Q: The target is a HigA family addiction module antidote protein from Acidobacteriota.

Target sequence: MLFNPSHPGEVLKDYLGDMTVKEAARRLGVTRSNLSRILNGRAGISAAMSMRLAKAMPYTSPEFWLKMQLNYDLSKAQKSRQPKIKPFPARPHKELASASI

Starting nanobody sequence: QVQLQESGGGLVQAGGSLRLSCAASGSISGINVMGWYRQAPGKQRELVAAINNIGRTIYANSVKGRFTISRDNAANTVYLQMNSLKPEDTAVYYCNVFQQVGPHIFVDYWGQGTQVTVSS

Folding the sequences together gives this model.
């Protein structure tokens, strides 16, 4: 794809709309800090989080979020292998290899 | 768009092995996720395994240790090696390509499916 691939947190931020991070974290059953790290691209989507997101947003699925994370990890690896450009780095996320749904 | 052609399904006895293949053609993004889903009669379609261009994978718990997903990036082809097959693995297996097609827009493309039947 020609666009910079979206971090799952950016997509999630869009999906939350006007809901505050505090309220979303409460509904998802996670800490505000944990959710904020995801929304800011500092953490990835775990299998557990994908299940919570799919319950909160039933028009999505756990696989939707996990595949988005998998897609983003490739994009980040490609950028790491090339001359730096201006974007702010989006890591720190866990490796998703061997993850289960 | 994206066309997917599965092959390798069939009838096999429990404990046996099958290898599924799926070739993708059309508007394939340079960054994508390929995978396999399955659907047994009366059940929801479920993810079996997915793999990105650098070999990172996810697996359903029910197949971990028995199934191996792999891909050939040059051929845009994904494989599923299925070992130690059980009757509960009986399903139609669907090839899947997942890719971003716009800002925050992702699309799943599906094959027509290949039947895998595991007899006791």
């Amino acid at each position: 794809m020609l666009f910079n691939p979206s971090h799952p947190g950016e997509v999630l931020k869009d999906y939350l709309g006007d809901m505050t991070v505090k309220e979303a974290a409460r509904r998802l059953g996670v800490t505000r800090s944990n959710l904020s790290r995801i929304l800011n691209g500092r953490a990835g989507i775990s299998a557990a989080m994908s299940m919570r997101l799919a319950k909160a947003m039933p028009y999505t699925s756990p696989e939707f979020w996990l595949k988005m994370q998998l897609n983003y990890d490739l994009s980040k690896a490609q950028k790491s292998r090339q001359p730096k450009i201006k974007p702010f780095p989006a890591r720190p996320h866990k490796e998703l290899a061997s993850a289960s749904i | 768009q994206v066309q997917l052609q599965e092959s390798g399904g069939g009838l096999v006895q429990a404990g046996g092995s099958l290898r599924l293949s799926c070739a993708a053609s059309g508007s394939i993004s340079g960054i994508n996720v390929m995978g396999w889903y399955r659907q047994a009669p009366g059940k929801q379609r479920e993810l079996v395994a997915a793999i990105n261009n650098i070999g990172r994978t996810i697996y359903a718990n029910s197949v971990k240790g028995r199934f191996t997903i792999s891909r050939d990036n040059a051929a845009n082809t994904v494989y599923l090696q299925m070992n130690s097959l059980k009757p509960e693995d009986t399903a139609v297996y669907y090839c899947n390509v997942f890719q971003q097609v716009g800002p925050h827009i992702f699309v799943d493309y599906w094959g027509q499916g290949t039947q895998v039947t595991v007899s006791s």

All structures and effects on binding discussed here are computed, not measured.

What happens with N53T and I58V, both in the binder's CDR2?

A: Predicted binding is much weaker, so the starting design remains the current lead. There, the binder's Asn53 rests against target Leu74, and its Ile58 grazes target Leu66. The variant has no reliable placement on the target, and these modest contacts do not explain so large a loss.

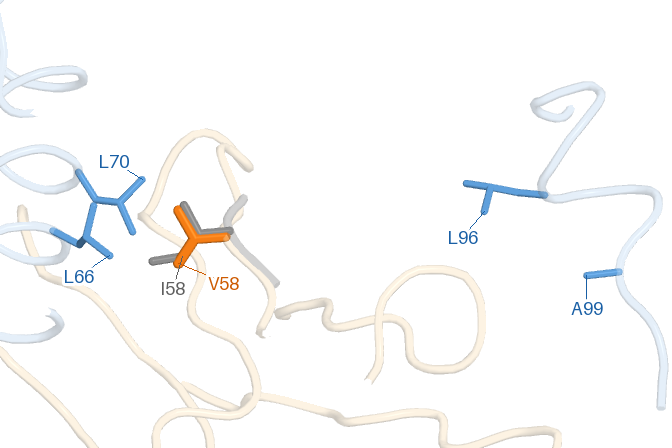
I58V near target Leu66 and Leu70, with the old side chain in gray, the new one in orange and target residues in blue. Throughout, dashed lines are the polar contacts of just the one model drawn; some don't hold up in repeat predictions, and the text doesn't count them.

Q: What about A50F in CDR2, with H104V and F106T in CDR3?

A: They make predicted binding far weaker, with no dependable bound structure. In the current lead, His104 lies against target Glu10 and Val11 and hydrogen-bonds to target Asp14, while Phe106 meets target Met68. Shorter side chains may not reach these partners. Binder Ala50 only brushes target Leu70, but a ring there could cause crowding.

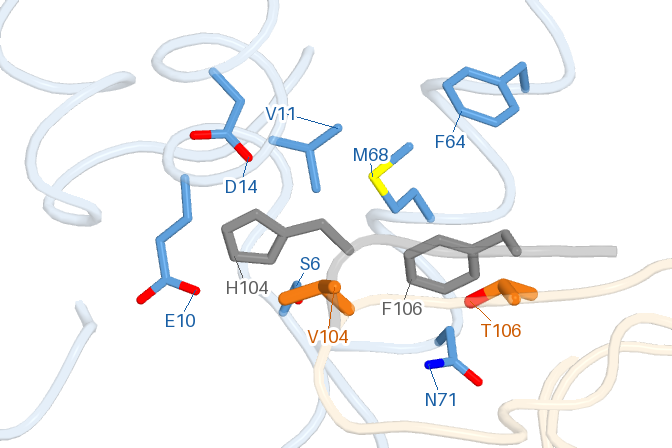
F106T and H104V laid onto the earlier pose, near target Glu10, Val11, Asp14 and Met68.

Q: How do I31V and V33A in CDR1 fare alongside N96Q in CDR3?

A: Predicted binding is much weaker, and the variant's position is uncertain. Binder Ile31 normally contacts target Pro5, Leu74, Ser75 and Gln78, and binder Val33 covers target Lys67, Leu70 and Asn71. Trimming both probably leaves gaps, while lengthening the binder's Asn96 may misalign its hydrogen bond to target Lys67.

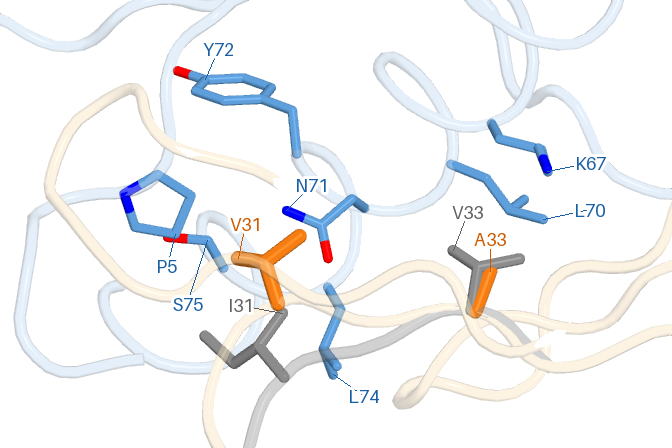
I31V and V33A laid onto the earlier pose, near target Pro5, Lys67, Leu70 and Leu74.

Q: And the CDR2 pair T57I and I58N?

A: This pair gives far weaker predicted binding and no trustworthy complex. The binder's Thr57 and Ile58 only skim target Ala99 and Leu66, respectively. The edits swap the polar and nonpolar character of neighboring positions, but the contacts leave the result unexplained.

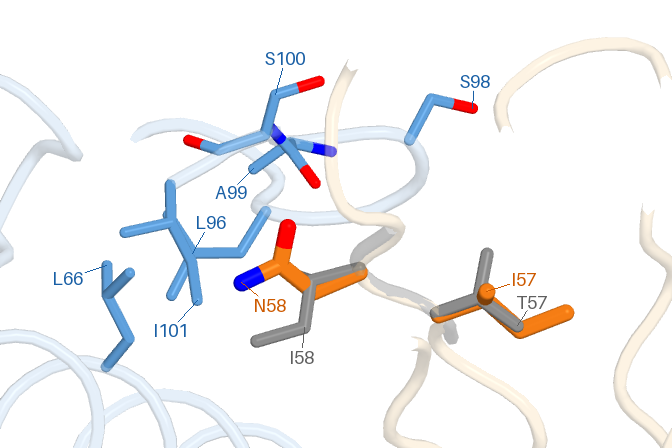
I58N and T57I laid onto the earlier pose, near target Leu66 and Ala99.

Q: What comes of I54V in CDR2 and V101I in CDR3?

A: Predicted binding is stronger, and this variant becomes the current lead with both edits. Binder Val54 keeps isoleucine's hydrophobic contact with target Leu74 despite having one carbon fewer. Binder Ile101 grazes target Phe3, just as valine does. The fit may be subtly better, but the unchanged contacts do not show which edit helps.

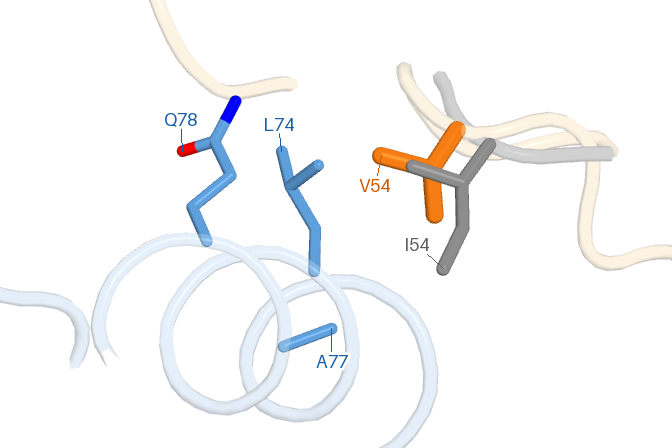
I54V beside target Leu74, Ala77 and Gln78.

Q: What do G30S in CDR1 and F98T and G102R in CDR3 do?

A: They leave predicted binding much weaker, without a settled pose. The binder's Phe98 sits against target Phe64, Lys67 and Met68, whose ring and long side chains suit an aromatic partner. Small, polar threonine probably cannot fill that space. Binder Gly30 and Gly102, marginally touching target Leu2 and Phe3, also change, so the cause is not isolated.

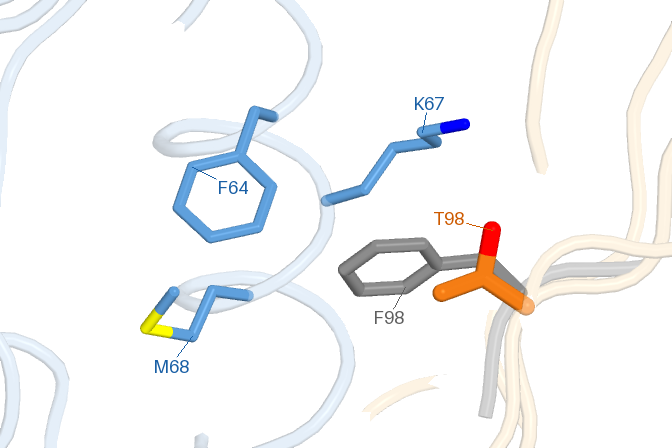
F98T laid onto the earlier pose, near target Phe64, Lys67 and Met68.

Q: How about I31Y in CDR1 with F106W in CDR3?

A: Far weaker binding is predicted. In the current lead, Ile31 nestles against target Pro5 and Leu74, and Phe106 against target Met68. Both replacements are bulkier and may overfill these nonpolar sites, although the variant cannot be placed well enough to tell.

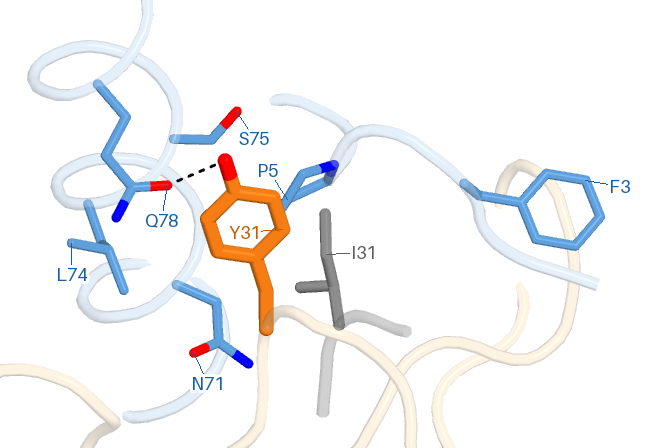
I31Y near target Phe3, Pro5 and Leu74.

Q: What is the effect of N53Q and V54T in CDR2?

A: Predicted binding becomes much weaker. Both original binder residues lean on target Leu74, whereas the new Gln53 has no consistent partner and Thr54 hardly reaches that leucine. Threonine resembles valine in shape but trades a methyl for a hydroxyl, probably a poor match for a hydrophobic neighbor. A new contact between binder Ile31 and target Asn71 does not compensate.

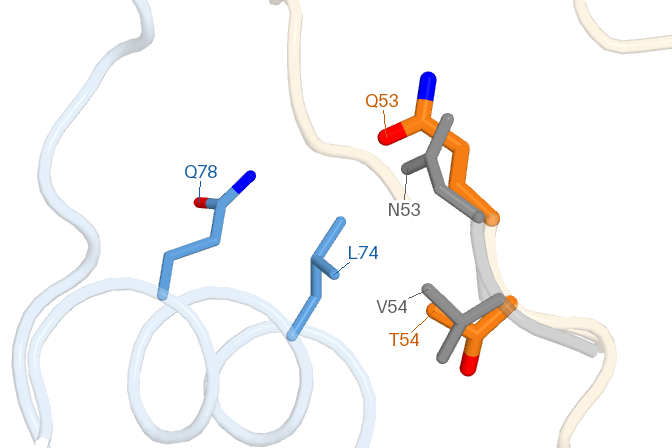
V54T and N53Q beside target Leu74 and Gln78.

Q: Suppose each CDR takes an edit: G30S, Y59N and Q100L?

A: The result is far weaker predicted binding, with no clear docking position. Binder Gln100 hydrogen-bonds to the backbone and side chain of target Ser6, which a leucine side chain cannot do. That is a plausible cause, though the edits also affect binder Tyr59, lying against target Ser98, and binder Gly30, near target Leu2.

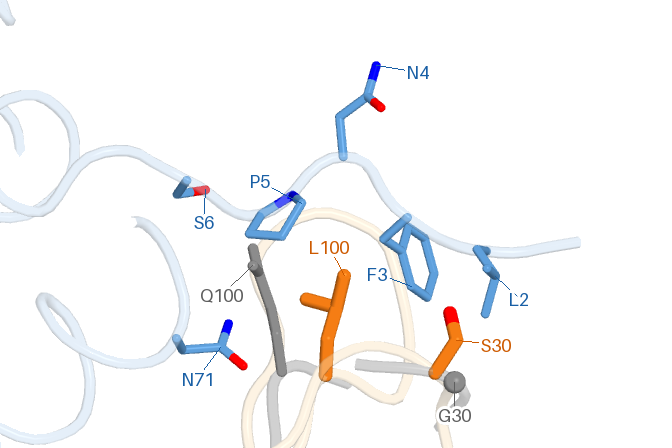
Q100L and G30S laid onto the earlier pose, near target Leu2, Pro5 and Ser6.

Q: And Y59F in CDR2, with F98Y and F106V in CDR3?

A: Predicted binding is much weaker here too, and the new contacts are uncertain. Binder Tyr98 would bring a hydroxyl to the largely nonpolar site around target Phe64 and Met68, while binder Val106 may fall short of that methionine. The binder's Tyr59, next to target Ser98, keeps its ring but loses its hydroxyl.

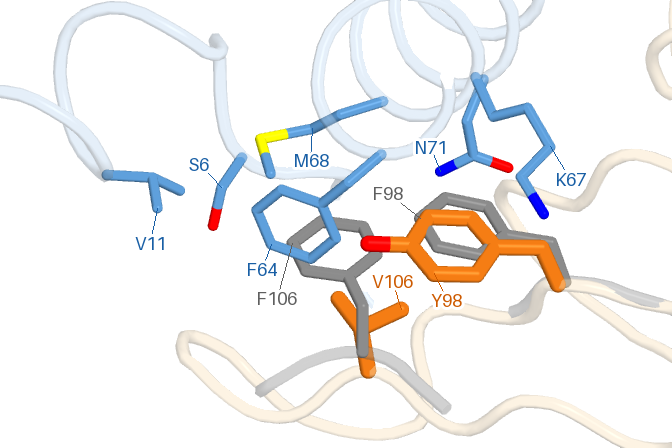
F98Y and F106V laid onto the earlier pose, near target Phe64, Lys67 and Met68.

Q: What if CDR1 takes G30A, I31T and V33R?

A: Binding is predicted to be far weaker, and no reliable pose emerges. Replacing binder Val33 with arginine would put a long, positive side chain beside target Lys67, risking crowding and repulsion. Binder Thr31 offers target Pro5 and Leu74 less hydrophobic surface than isoleucine does. Binder Gly30 has only a faint contact with target Leu2 to lose.

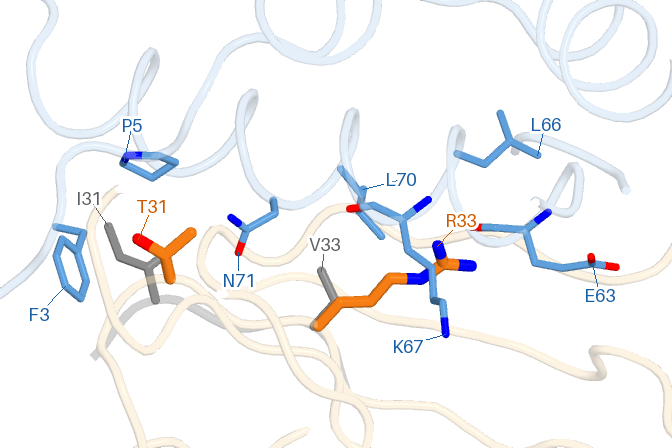
I31T and V33R laid onto the earlier pose, near target Pro5, Lys67 and Leu70.

Q: How does Y59F do with the CDR3 edits F106Y and D108N?

A: Its predicted binding is much weaker, with the complex left unresolved. Binder Asp108 forms a salt bridge with target Lys67, which neutral asparagine cannot preserve. That may matter, but so may adding a hydroxyl near target Met68 or removing one near target Ser98.

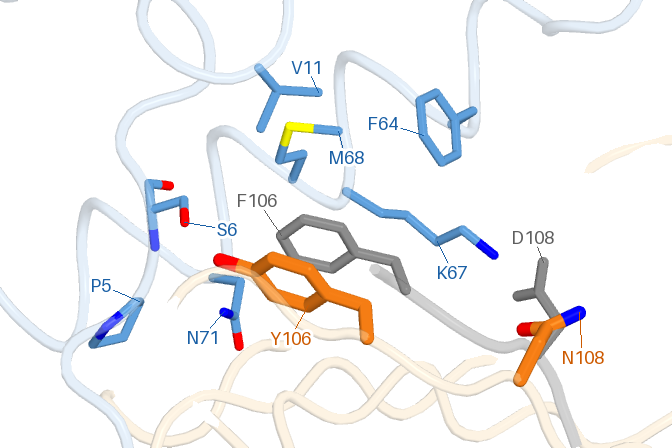
F106Y and D108N laid onto the earlier pose, near target Lys67 and Met68.

Q: What about S29Y and G30R in CDR1, plus N53M in CDR2?

A: Predicted binding is much stronger, and all three edits enter the current lead. Binder Tyr29 lies against target Leu2, which serine scarcely reaches. Binder Arg30 has no lasting target contact, and binder Met53 touches target Leu74 less than asparagine does.

Nearby, binder Asn52 gives up target Leu74 but gains a hydrogen bond to the backbone of target Asp73. Binder Val54 now reaches target Lys76, and binder Arg56 hydrogen-bonds to the backbone of target Ser75. Both the ring and the adjusted CDR2 contacts may contribute, so no single edit earns the credit.

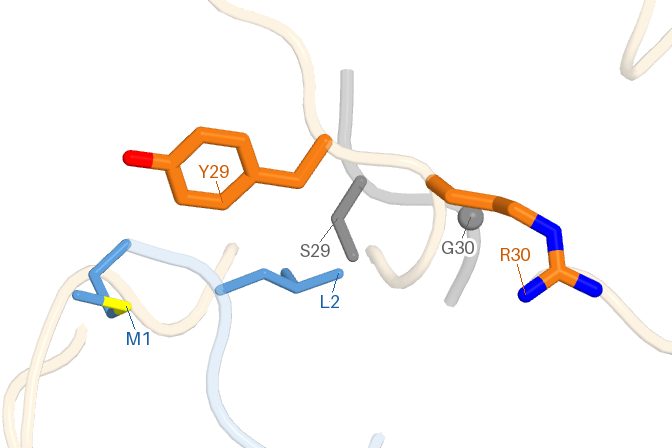
S29Y and G30R beside target Met1 and Leu2.

Q: What follows from V54A and Y59F in CDR2?

A: Much weaker predicted binding follows, and the pose shifts. Binder Val54 spans target Leu74, Ser75 and Lys76, while alanine only skims the leucine. Binder Arg56 trades its hydrogen bonds with target Ser75 for a salt bridge with target Asp73. Binder position 59 has no consistent contact before or after, making lost bulk at 54 the likelier explanation.

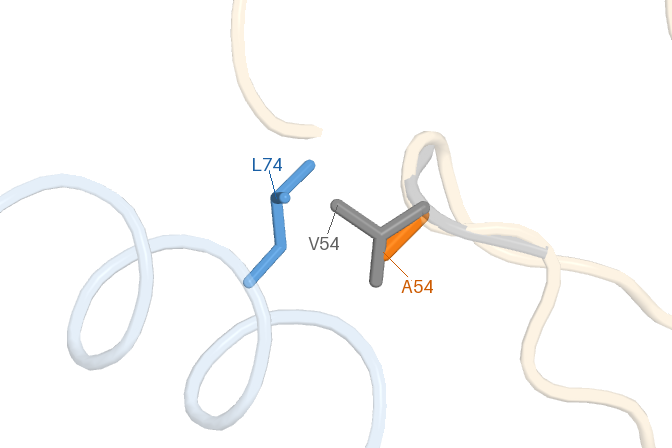
V54A beside target Leu74, with the old binder laid onto the new pose.

Q: How do I31F, N52S and G102S, one per CDR, turn out?

A: Predicted binding is far weaker, with no convincing placement. Binder Asn52 rests on target Leu70 and hydrogen-bonds to the target backbone at Leu70 and Asp73, a reach that serine may lack. Binder Phe31 could crowd target Pro5 and Leu74, where isoleucine fits. The slight contact of binder Gly102 with target Phe3 explains little.

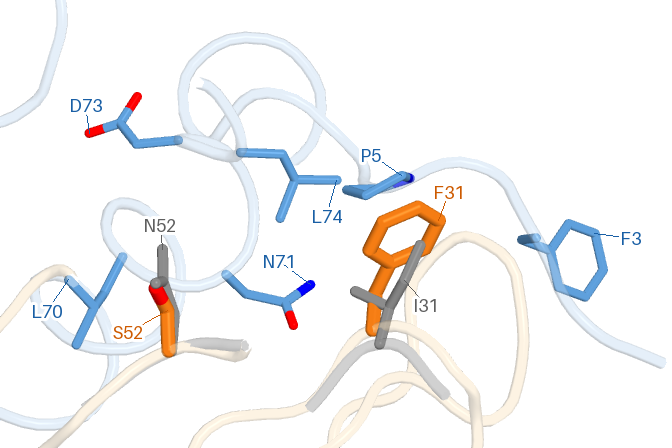
I31F and N52S laid onto the earlier pose, near target Pro5, Leu70, Asp73 and Leu74.

Q: And F98Q, Q100L and F106N, all in CDR3?

A: Together they give much weaker predicted binding and an undetermined pose. Polar amides replace the binder's rings around target Phe64 and Met68, while nonpolar leucine replaces the amide bonded to target Ser6. Each edit appears to work against the local chemistry.

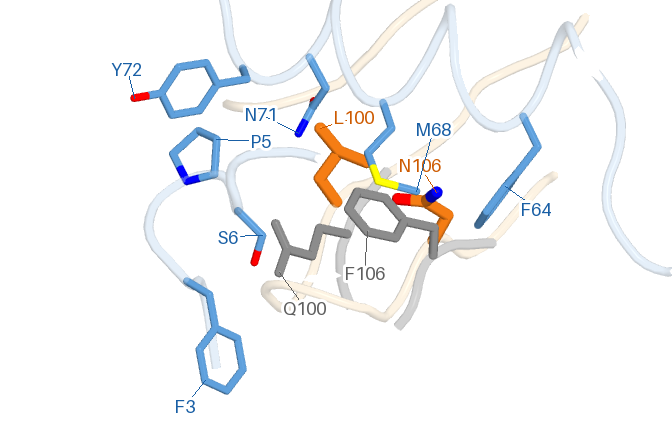
Q100L and F106N laid onto the earlier pose, near target Ser6, Phe64 and Met68.

Q: What happens with N32S in CDR1 and F98Y and P103D in CDR3?

A: Predicted binding is far weaker, and the bound arrangement is unclear. Binder Pro103 lies against target Phe3, so aspartate would put a charge by that ring and might loosen the loop. Binder Tyr98 again adds a hydroxyl near target Phe64. Binder Asn32 has only a glancing contact with target Asn71.

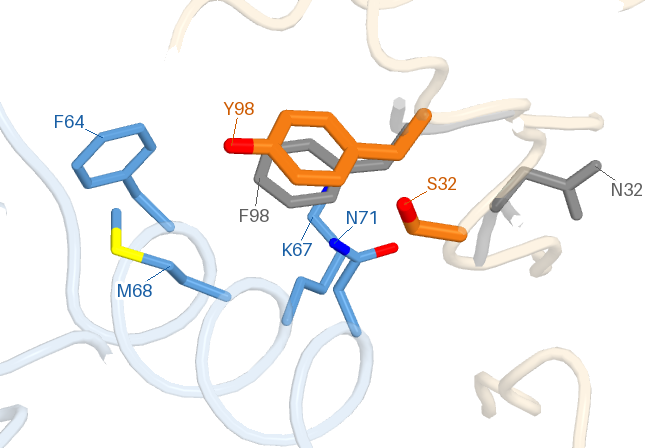
F98Y and N32S laid onto the earlier pose, near target Phe64, Met68 and Asn71.

Q: What about Y29S in CDR1 with F106Y in CDR3?

A: The prediction is much weaker binding. Back as serine, binder position 29 hardly meets target Leu2, while binder Tyr106 keeps the contact with target Met68. CDR2 loses its contact with target Lys76 and its bonds to the target backbone at Asp73 and Ser75, though binder Met53 settles against target Leu74. This fits a useful role for binder Tyr29, but the added hydroxyl at 106 could also be responsible.

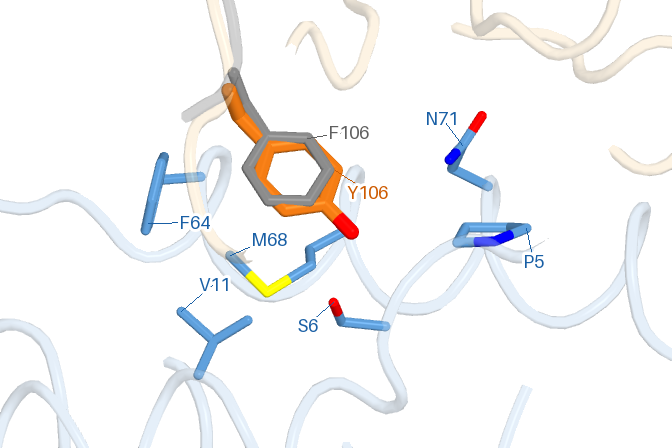
F106Y near target Val11, Phe64 and Met68.

Q: How do N52Y and Y59W in CDR2 fare with P103S in CDR3?

A: They make predicted binding much weaker, leaving no dependable pose. Tyrosine probably cannot reproduce the bonds from binder Asn52 to the target backbone at Leu70 and Asp73, and serine lacks the proline ring that meets target Phe3. Binder Tyr59 has no stable contact to lose.

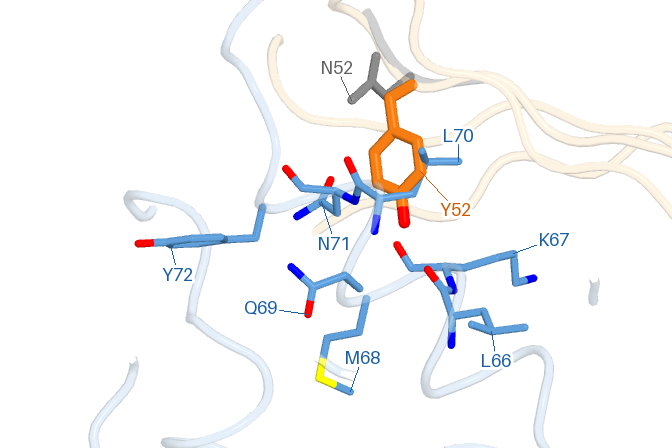
N52Y laid onto the earlier pose, near target Leu66, Leu70 and Asn71.

Q: Which design is best overall?

A: It is the one carrying S29Y, G30R, N53M, I54V and V101I. Its predicted binding is much stronger than the starting design's, and its interface is modelled with confidence.

Final sequence: QVQLQESGGGLVQAGGSLRLSCAASGSIYRINVMGWYRQAPGKQRELVAAINMVGRTIYANSVKGRFTISRDNAANTVYLQMNSLKPEDTAVYYCNVFQQIGPHIFVDYWGQGTQVTVSS

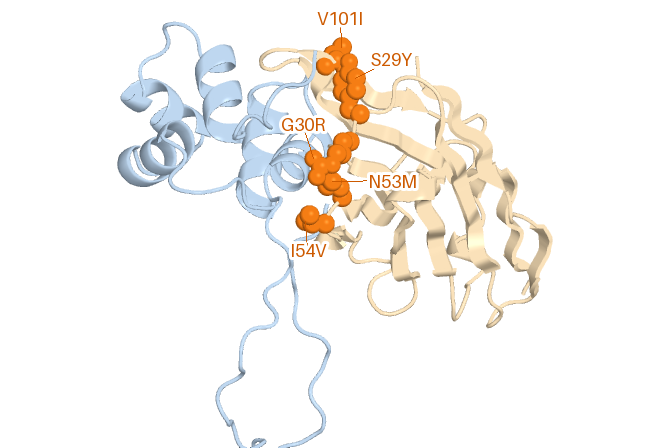
The final complex, with the target in pale blue, the binder in pale orange and side chains that differ from the start as orange spheres.

Q: What does this target want from a binder?

A: The predictions favor closely fitted hydrophobic side chains along the target's helix and the loop after it. Binder Phe98 and Phe106 cover the patch around target Phe64 and Met68, binder Val33 meets target Leu70, and binder Ile31 and Val54 share target Leu74. At the target's N-terminus, Leu2 and Phe3 take the rings of binder Tyr29 and Pro103, while binder His104 lies against target Glu10, Val11 and Asp14.

They also favor keeping the polar partners. Target Lys67 takes a salt bridge from binder Asp108 and hydrogen bonds from the binder's Asn96 and framework Tyr37. Binder Gln100 bonds to target Ser6, binder Asn52 to the target backbone at Leu70 and Asp73, and binder Arg56 to target Ser75.

Because the edits come in groups, rules for single positions remain inferences. On the binder, the predictions disfavor resizing positions 31, 33 and 52, replacing either phenylalanine at 98 or 106, putting alanine or threonine at 54, and giving up the proline at 103, the amide at 100 or the charge at 108. They favor preserving that core and adjusting its edges, with an aromatic ring at 29 and a compact, branched hydrophobic side chain at 54.